# An antibody Fv against a Bifidobacterium pseudolongum methyltransferase

The starting design was an antibody Fv that sat across the strands of its target, a type 11 methyltransferase from Bifidobacterium pseudolongum, possibly a single domain of it.

Target: MGKDKQTLLLETLRVLKKGGTFAIHDIMSKARYGDMNAFVSKLKAMGYEDVQLIDTTDGKFMSRKEAVLLGLCGSTLLIGKK

Starting design: VH: QVQLQESGPGLVKPSETLSLTCTVSGGSIGSSDYQWGWIRQPPGKGLEWIGSIYFAGVTFYNPSLKSRVTISVDTSKNQFSLKMNSMTAADTAVYYCARIKLEEIGGIYDIGTGSIDYWGQGTLVTVSS VL: QSALTQPPSVSGAPGQRVAISCTGSSAINFDDHPVHWYQQLPRTAPKLLIYGNDKRASGVPDRFSGSQSGTSASLVITGLQPEDEADYFCQSYDGSLRARVFGTGTKVTVL

Backbone model:
């Protein structure tokens, strides 16, 4: 299940030019994306720099109540450098 | 229509810190589709990118200015801000706040590809003793 | 030194065609990171004219067009009009600096 999303992400990242900074904002539940912490480790091992998963519902940008009301629970930013 | 409005002092003494705020109306600052940026233009000269902030607080700075610049966001006020330390006469310029529209490639944004689709009116900042 | 070089000025009579070049250093490739173009009328803020190399922003007349190849880009104005007298800036991204960069600017004069 998460293999398809992670595989598509890897293919898109492969064509990103060196020096690019990538960002993906989506609901990254384990059912949809698989183990994204393991994926971050995989990207780091492949040479991507400053790879982070940022919870966008932690109150800094959007409250958890607001996320529930908008159906955005599990909203996550994956960001890094190639 | 989104509108951007700069506010802050027009005169800064040498070595002091510039502090500017941009108020965004007609749209939310909290979208992953945009960055919010600062650009400056010395009188009679060209444009220089200072830096930008992405949602979730991620910042990007011009390497030539990075040591002096902090950009922050206040989503509750729909505002973002610029602080620039150690001002000199060379920093005299019109300062613009801006919205940067990001472009998607296969479900991924490349942060560097965006265009500046809205500009503030600009505010002249003069550095003088 | 700017990574994007433009001629300082170009001129034309009303109705004529003018072209403005934007040439990147070896670190700049518009096939990788597109060029955008801005028009700055006297004493005003810049406004977006062309984005993504060749797409017109909303409300921009079709007499403005953009193109690119590798490290070179061009803005063309056909049917030049008095209101086109302005400064024009290209902008792209330098992947080695990880920085947005602007061109040196071109003043268009309508004769």
């Amino acid at each position: 299940m998460g293999k398809d999303k992670q595989t598509l992400l890897l293919e898109t990242l492969r064509v990103l030019k060196k020096g690019g900074t990538f960002a993906i904002h989506d609901i990254m539940s384990k059912a949809r994306y698989g183990d994204m912490n393991a994926f971050v480790s995989k990207l780091k091992a492949m040479g991507y720099e400053d790879v982070q998963l940022i919870d966008t519902t932690d109150g800094k940008f959007m409250s958890r109540k607001e996320a529930v009301l908008l159906g955005l629970c599990g909203s996550t930013l994956l960001i890094g450098k190639k | 229509q989104v509108q951007l409005q700069e506010s802050g002092p027009g005169l800064v003494k040498p070595s002091e810190t510039l502090s500017l705020t941009c108020t965004v109306s007609g749209g939310s600052i909290g979208s992953s589709d945009y960055q919010w940026g600062w650009i400056r233009q010395p009188p009679g000269k060209g444009l220089e990118w200072i830096g930008s902030i992405y949602f979730a607080g991620v910042t990007f700075y011009n390497p030539s200015l990075k040591s002096r610049v902090t950009i922050s966001v206040d989503t509750s006020k729909n505002q973002f801000s610029l602080k620039m330390n150690s001002m000199t006469a060379a920093d005299t310029a019109v300062y613009y706040c801006a919205r940067i529209k990001l472009e998607e490639i296969g479900g991924i944004y490349d942060i560097g590809t965006g265009s500046i689709d809205y500009w503030g009116q600009g505010t002249l900042v003069t550095v003088s003793s | 030194q700017s990574a994007l070089t433009q001629p300082p000025s170009v001129s034309g009579a009303p109705g004529q065609r003018v072209a403005i070049s934007c040439t990147g250093s070896s670190a700049i490739n518009f096939d990788d990171h597109p060029v955008h173009w801005y028009q700055q009328l006297p004493r005003t803020a810049p406004k977006l004219l062309i984005y993504g190399n060749d797409k017109r922003a909303s409300g921009v007349p079709d007499r403005f067009s953009g193109s690119q190849s590798g490290t070179s880009a061009s803005l063309v104005i056909t049917g030049l009009q008095p209101e086109d007298e302005a400064d024009y800036f290209c902008q792209s991204y330098d992947g080695s600096l990880r920085a947005r960069v602007f061109g040196t600017g071109t003043k268009v004069t309508v004769l």

All structures here were modeled, and every effect on binding is a prediction drawn from them, not a measurement. Binder residues carry H: or L: for the heavy or light chain and are numbered sequentially along it; residues without a prefix belong to the target.

CDR-H3 paired with a target strand, H:Tyr109 and H:Ile111 making backbone hydrogen bonds to Ala23 and Thr21, while H:Ile108 nestled among Leu9, Thr12, Leu13, Phe22 and Ile24. CDR-H2 covered the strand faces, and H:Ser32 hydrogen-bonded to His25. On the light chain, L:Asp32 formed a salt bridge with Lys17, and L:Arg98 bonded to the backbone of Gly19 and Lys82.

## CDR-H1 and CDR-H2

Carrying H:p.Phe55Ile, the first trial's binder was predicted to be no different in strength from the start. The CDR-H2 phenylalanine had rested on His25 and Thr56; isoleucine kept His25 and exchanged Thr56 for Leu77. Hydrogen bonds from H:Ser32 to His25 and from the H:Gly106 backbone to Thr12 disappeared without evident cost. The start remained the working design.

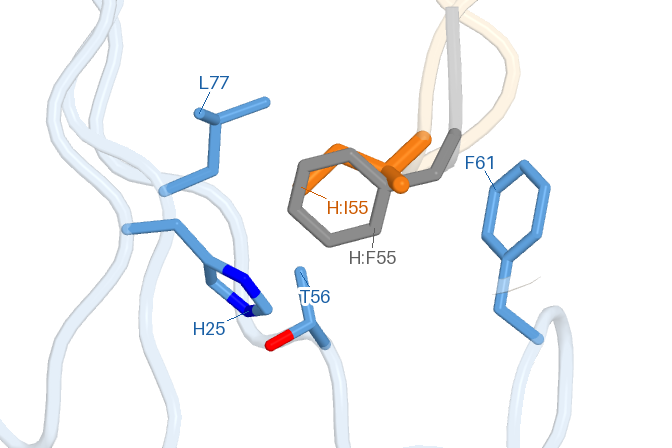
H:p.Phe55Ile near His25, Thr56, Phe61 and Leu77, with the old side chain gray, the new one orange and target residues blue. Each close-up shows one of several predicted models, with close polar atoms joined by dashes; a bond that most other predictions lack is treated as absent in the text.

The interaction made by the H:p.Phe55Tyr variant kept the predicted strength of the working design. Tyrosine retained the old contacts and added Phe61. H:Thr75 gained a hydrogen bond to the Lys60 backbone, but H:Ile111 left Ala23, so gains and losses may have balanced. The mutation was not kept.

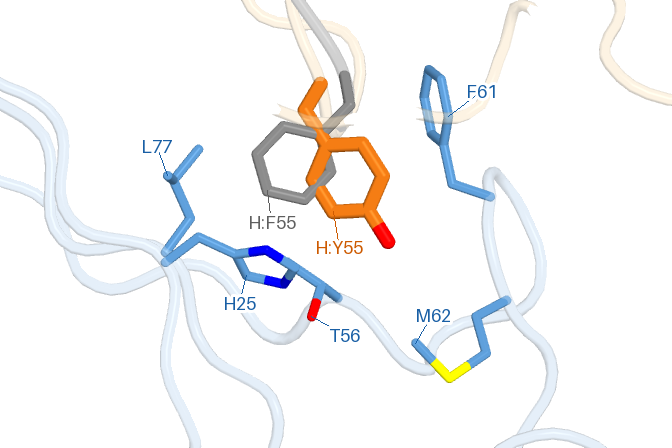
H:p.Phe55Tyr with His25, Thr56, Phe61, Met62 and Leu77.

The H:p.Gly30Ile variant looked, in the models, like a better binder. This CDR-H1 glycine had made no lasting contact, whereas isoleucine reached Met62 and the helical residues Glu66 and Leu70. Covering this largely nonpolar patch probably explained the gain, and the variant became the working design.

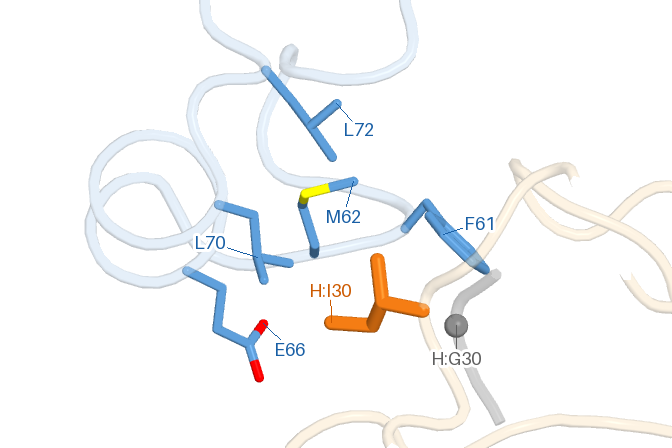
H:p.Gly30Ile with Phe61, Met62, Glu66, Leu70 and Leu72.

Carrying H:p.Phe55Ile on this new background, the binder was expected to match the working design. Phenylalanine had by now been touching His25, Thr56, Phe61 and Met62; isoleucine met His25, Phe61 and Leu77. H:Ala56 settled against Ile54, and H:Ser32 again lost its hydrogen bond. One hydrophobic arrangement apparently served as well as the other, and H:Phe55 stayed.

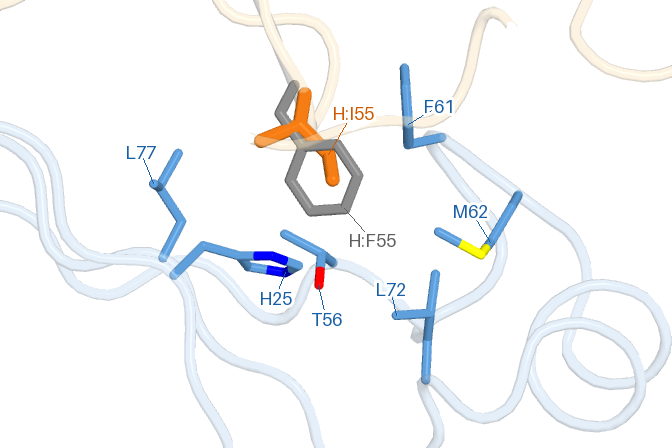
H:p.Phe55Ile with His25, Thr56, Phe61, Met62, Leu72 and Leu77.

## CDR-H3 and the flanking loops

The interaction made by the H:p.Ala56Val + H:p.Ile108Thr variant lost much of its predicted strength. No reliable complex emerged, so the new contacts were unknown. Threonine may have been too small and polar for the hydrophobic site around Leu9, Phe22 and Ile24, or valine too bulky where alanine had grazed Ile54, Thr56, Phe61 and Leu77. The trial could not separate these possibilities, and both mutations were dropped.

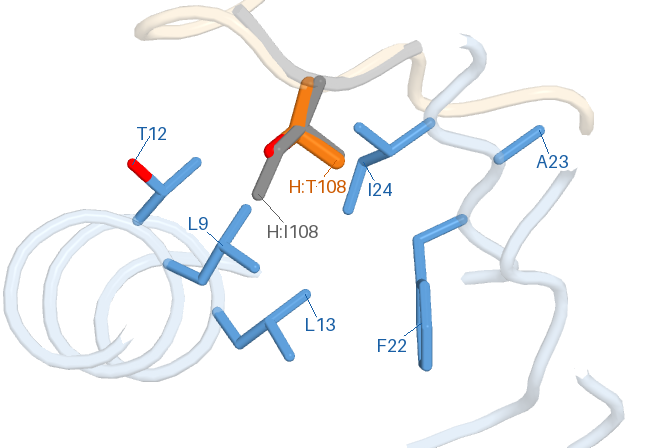
H:p.Ile108Thr with Leu9, Thr12, Leu13, Phe22, Ala23 and Ile24.

The L:p.Asp32Trp + L:p.Tyr93Leu variant looked like a worse binder in the prediction. In CDR-L1, tryptophan still lay against Lys17 but replaced the salt bridge with a backbone hydrogen bond. In CDR-L3, leucine lacked the hydroxyl to bond with the Gly19 backbone, which L:Arg98 also released. L:His33 gained a bond to the Lys18 backbone, apparently too little compensation. Either mutation could have been responsible, and neither was kept.

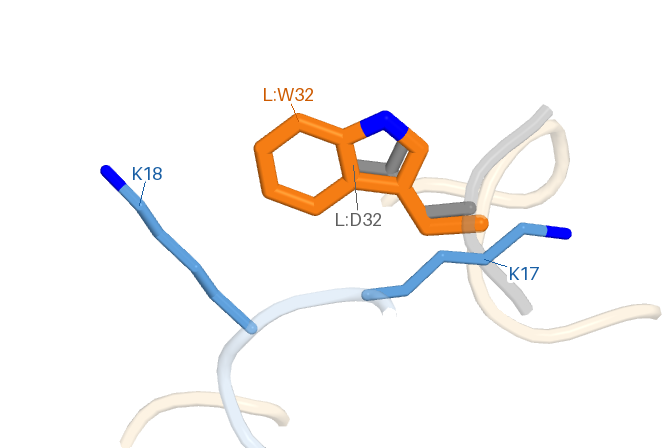
L:p.Asp32Trp with Lys17 and Lys18.

Carrying H:p.Tyr109Asp, the binder was predicted to be far weaker, and it could not be placed on the target with confidence. Tyrosine had engaged Ala23 through its backbone, so its side chain may have been supporting the shape of CDR-H3, a role a short, charged residue would fill poorly. The working design stood.

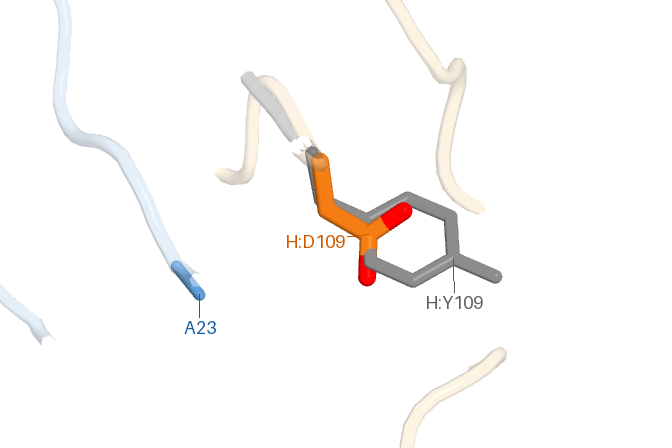
H:p.Tyr109Asp with Ala23.

The interaction made by the H:p.Phe55Ile + H:p.Tyr109Leu variant lost computed strength. Leucine preserved the backbone pairing with Ala23 and added packing there, while H:Ile111 reached Ile79. However, H:Ile55 touched only His25 and Leu77, H:Thr75 came off Phe61, and the H:Ser32 hydrogen bond went. Since H:p.Phe55Ile alone had been neutral, losing the tyrosine was the likelier cause. The pair was discarded.

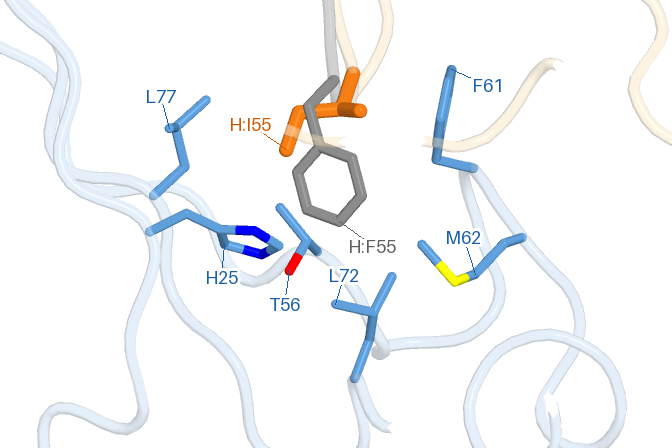
H:p.Phe55Ile with His25, Thr56, Phe61, Met62, Leu72 and Leu77.

The H:p.Tyr109Phe variant looked like a worse binder when modeled, and was set aside. The Ala23 pairing survived, though H:Ser32 lost its bond to His25 and H:Phe55 left Phe61. Removing just the hydroxyl was enough to hurt, for reasons the local contacts did not reveal.

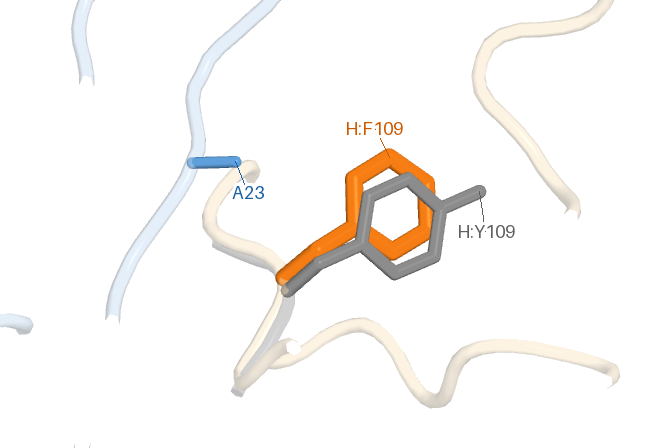
H:p.Tyr109Phe with Ala23.

Carrying H:p.Phe55Tyr + H:p.Tyr109Trp, the binder was expected to be far weaker, with no trustworthy arrangement on the target. Tyrosine at H:55 had been tolerated in the starting design, so suspicion fell on the larger ring at H:109, which may have disturbed the strand pairing. Neither mutation went forward.

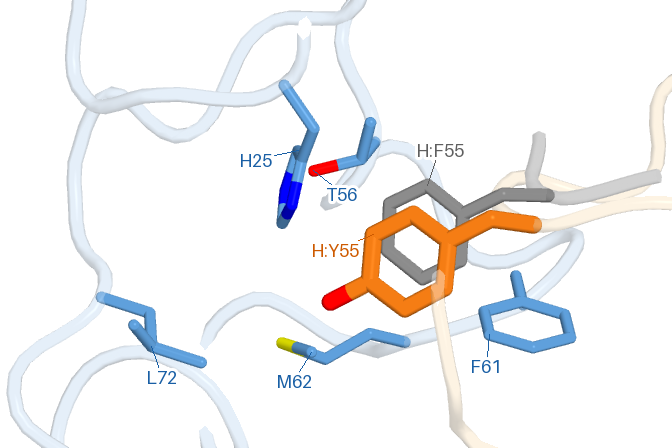
H:p.Phe55Tyr with His25, Thr56, Phe61, Met62 and Leu72.

## The Lys17 loop and the His25 patch

The interaction made by the L:p.His33Phe variant gained predicted strength. Histidine had only brushed Gly20, whereas phenylalanine lay against both Gly20 and Lys17. A nonpolar ring plausibly suited the exposed glycine backbone and the lysine's hydrocarbon stem. This became the working design.

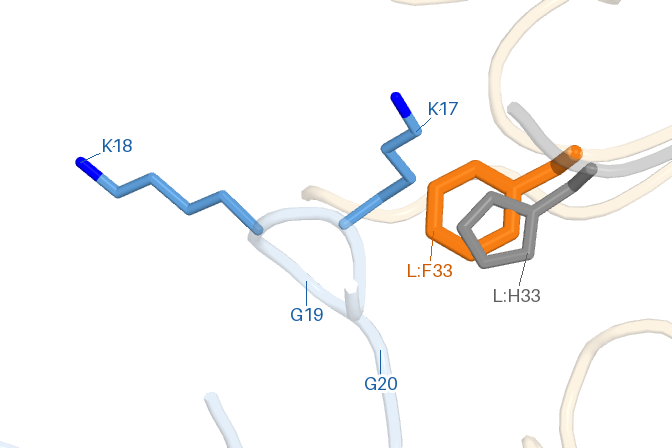
L:p.His33Phe with Lys17, Lys18, Gly19 and Gly20.

The H:p.Ser32Thr variant looked like a worse binder by computation and was not adopted. Threonine still touched His25 but no longer hydrogen-bonded to it. That bond had vanished harmlessly in earlier trials, so its loss was an incomplete explanation; the added methyl may have fitted poorly.

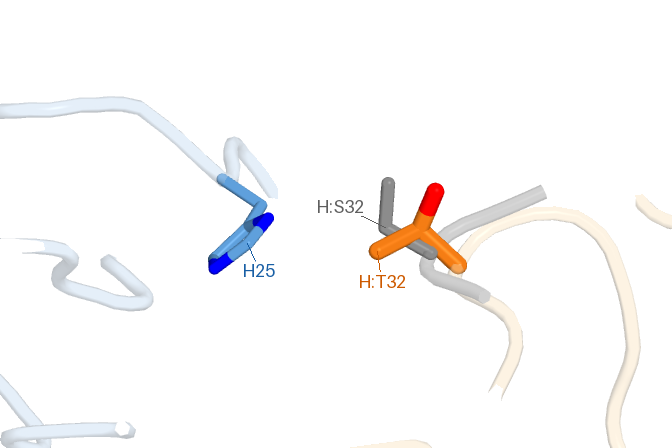
H:p.Ser32Thr with His25.

Carrying H:p.Phe55Ile + H:p.Ala56Gly, the binder was predicted to be far stronger, and it became the working design. Isoleucine held His25 and Phe61 but gave up Thr56 and Met62. Glycine only skimmed Ile54, Thr56 and Phe61, where alanine had pressed on Thr56, and the H:Ser32 hydrogen bond was lost. These sparser contacts did not account for the gain. Glycine may have let CDR-H2 relax, but it was never tried alone, so the credit belonged to the pair.

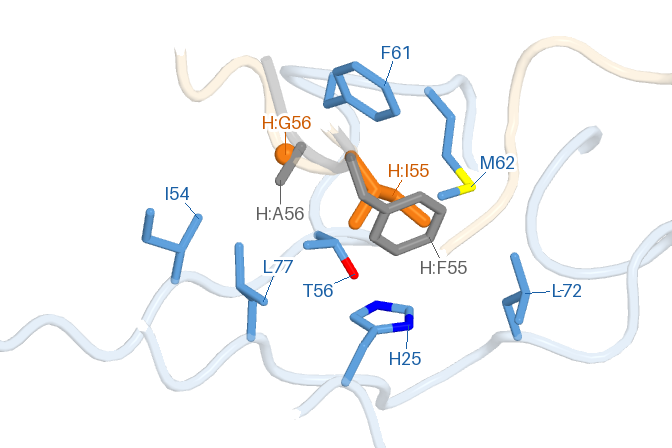
H:p.Phe55Ile + H:p.Ala56Gly with His25, Ile54, Thr56, Phe61, Met62, Leu72 and Leu77.

The interaction made by the L:p.Phe33Val variant lost a great deal of modeled strength. Valine, probably too short, made no sustained contact with Lys17 or Gly20, and L:Arg98 lost its hold on Gly19 and Gly20, although H:Ile111 picked up Phe22. The ring may therefore have steadied neighboring contacts too. L:Phe33 stayed.

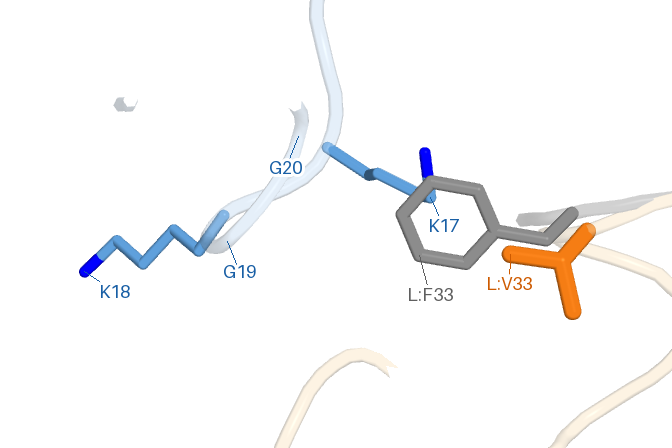
L:p.Phe33Val with Lys17, Lys18, Gly19 and Gly20.

The H:p.Gly56Asp variant looked like a far worse binder in the models. Aspartate lay closer against Ile54 and Thr56 than glycine had, but brought its negative charge near Asp58. H:Ile55 gained Leu77, while H:Ile30 lost Met62, Glu66 and Leu70. Repulsion and added bulk may have shifted the heavy chain. Glycine was retained.

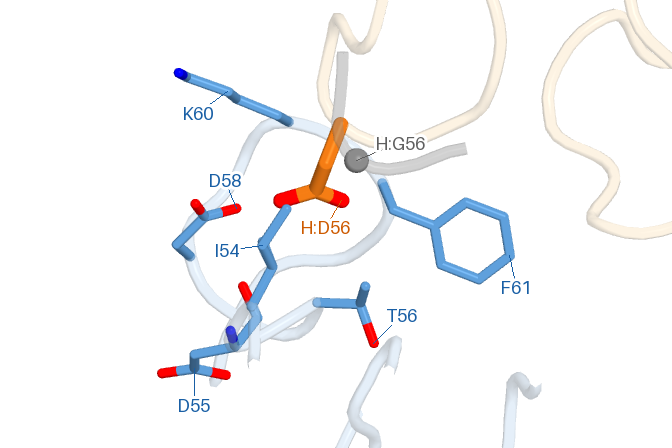
H:p.Gly56Asp with Ile54, Asp55, Thr56, Asp58, Lys60 and Phe61.

## CDR-H3 and CDR-L3

Carrying H:p.Gly106Thr, the binder was predicted to be about as strong as the working design. Both residues merely grazed Thr12, suggesting that this CDR-H3 position had room for a small side chain but little use for it. The mutation was left out.

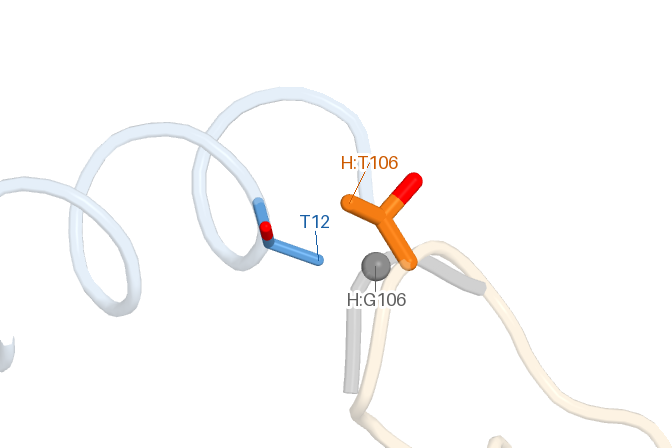
H:p.Gly106Thr with Thr12.

The interaction made by the L:p.Arg98Leu variant lost much of its predicted strength. Arginine had hydrogen-bonded to the backbone of Gly19, Gly20 and Lys82; leucine kept only the packing against Lys81, and L:Tyr93 also let go of Gly19. Those bonds apparently outweighed any repulsion between arginine and Lys81, so L:Arg98 remained.

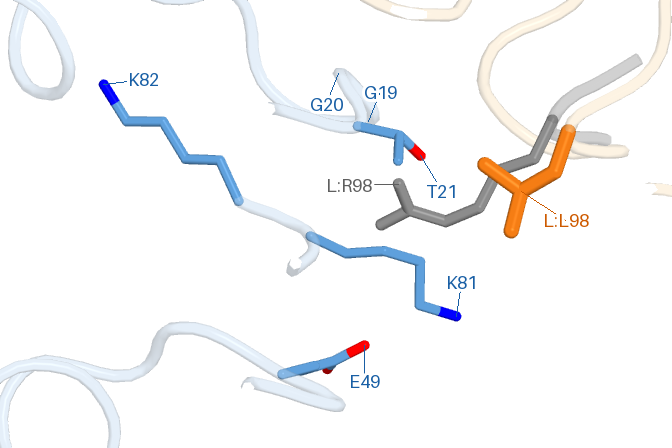
L:p.Arg98Leu with Gly19, Gly20, Thr21, Glu49, Lys81 and Lys82.

## What the target wants

The best design combined H:p.Gly30Ile + H:p.Phe55Ile + H:p.Ala56Gly + L:p.His33Phe. It was predicted to bind far better than the start, through a confidently modeled interface.

Final design: VH: QVQLQESGPGLVKPSETLSLTCTVSGGSIISSDYQWGWIRQPPGKGLEWIGSIYIGGVTFYNPSLKSRVTISVDTSKNQFSLKMNSMTAADTAVYYCARIKLEEIGGIYDIGTGSIDYWGQGTLVTVSS VL: QSALTQPPSVSGAPGQRVAISCTGSSAINFDDFPVHWYQQLPRTAPKLLIYGNDKRASGVPDRFSGSQSGTSASLVITGLQPEDEADYFCQSYDGSLRARVFGTGTKVTVL

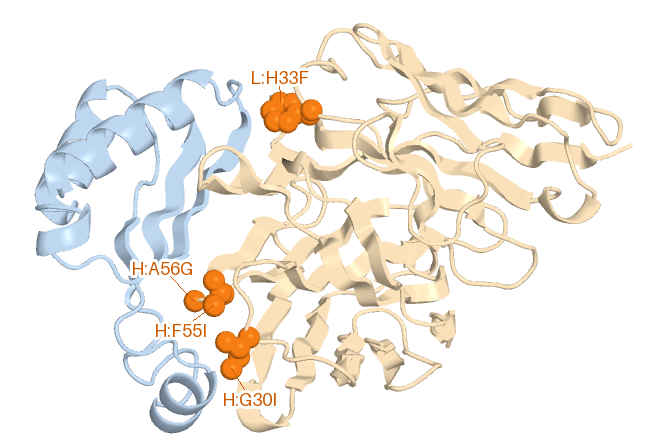
The final complex, with the target pale blue, the binder pale orange and side chains that differ from the start as orange spheres.

The predictions favored a CDR-H3 paired with the Thr21 to Ala23 strand, with tyrosine at H:109 and the hydrophobic H:Ile108 against Leu9, Phe22 and Ile24. They favored isoleucine at H:30 over Met62, Glu66 and Leu70, serine at H:32, and isoleucine with glycine at H:55 and H:56. Around the Lys17 loop, they favored phenylalanine at L:33 and arginine at L:98 to bond with the exposed backbone. L:Asp32 and L:Tyr93 also seemed worth keeping, though they were only changed together.

The models argued against an acid at H:56 near Asp58, a short side chain at L:33, a purely nonpolar one at L:98, threonine at H:32 and every replacement tried for H:Tyr109.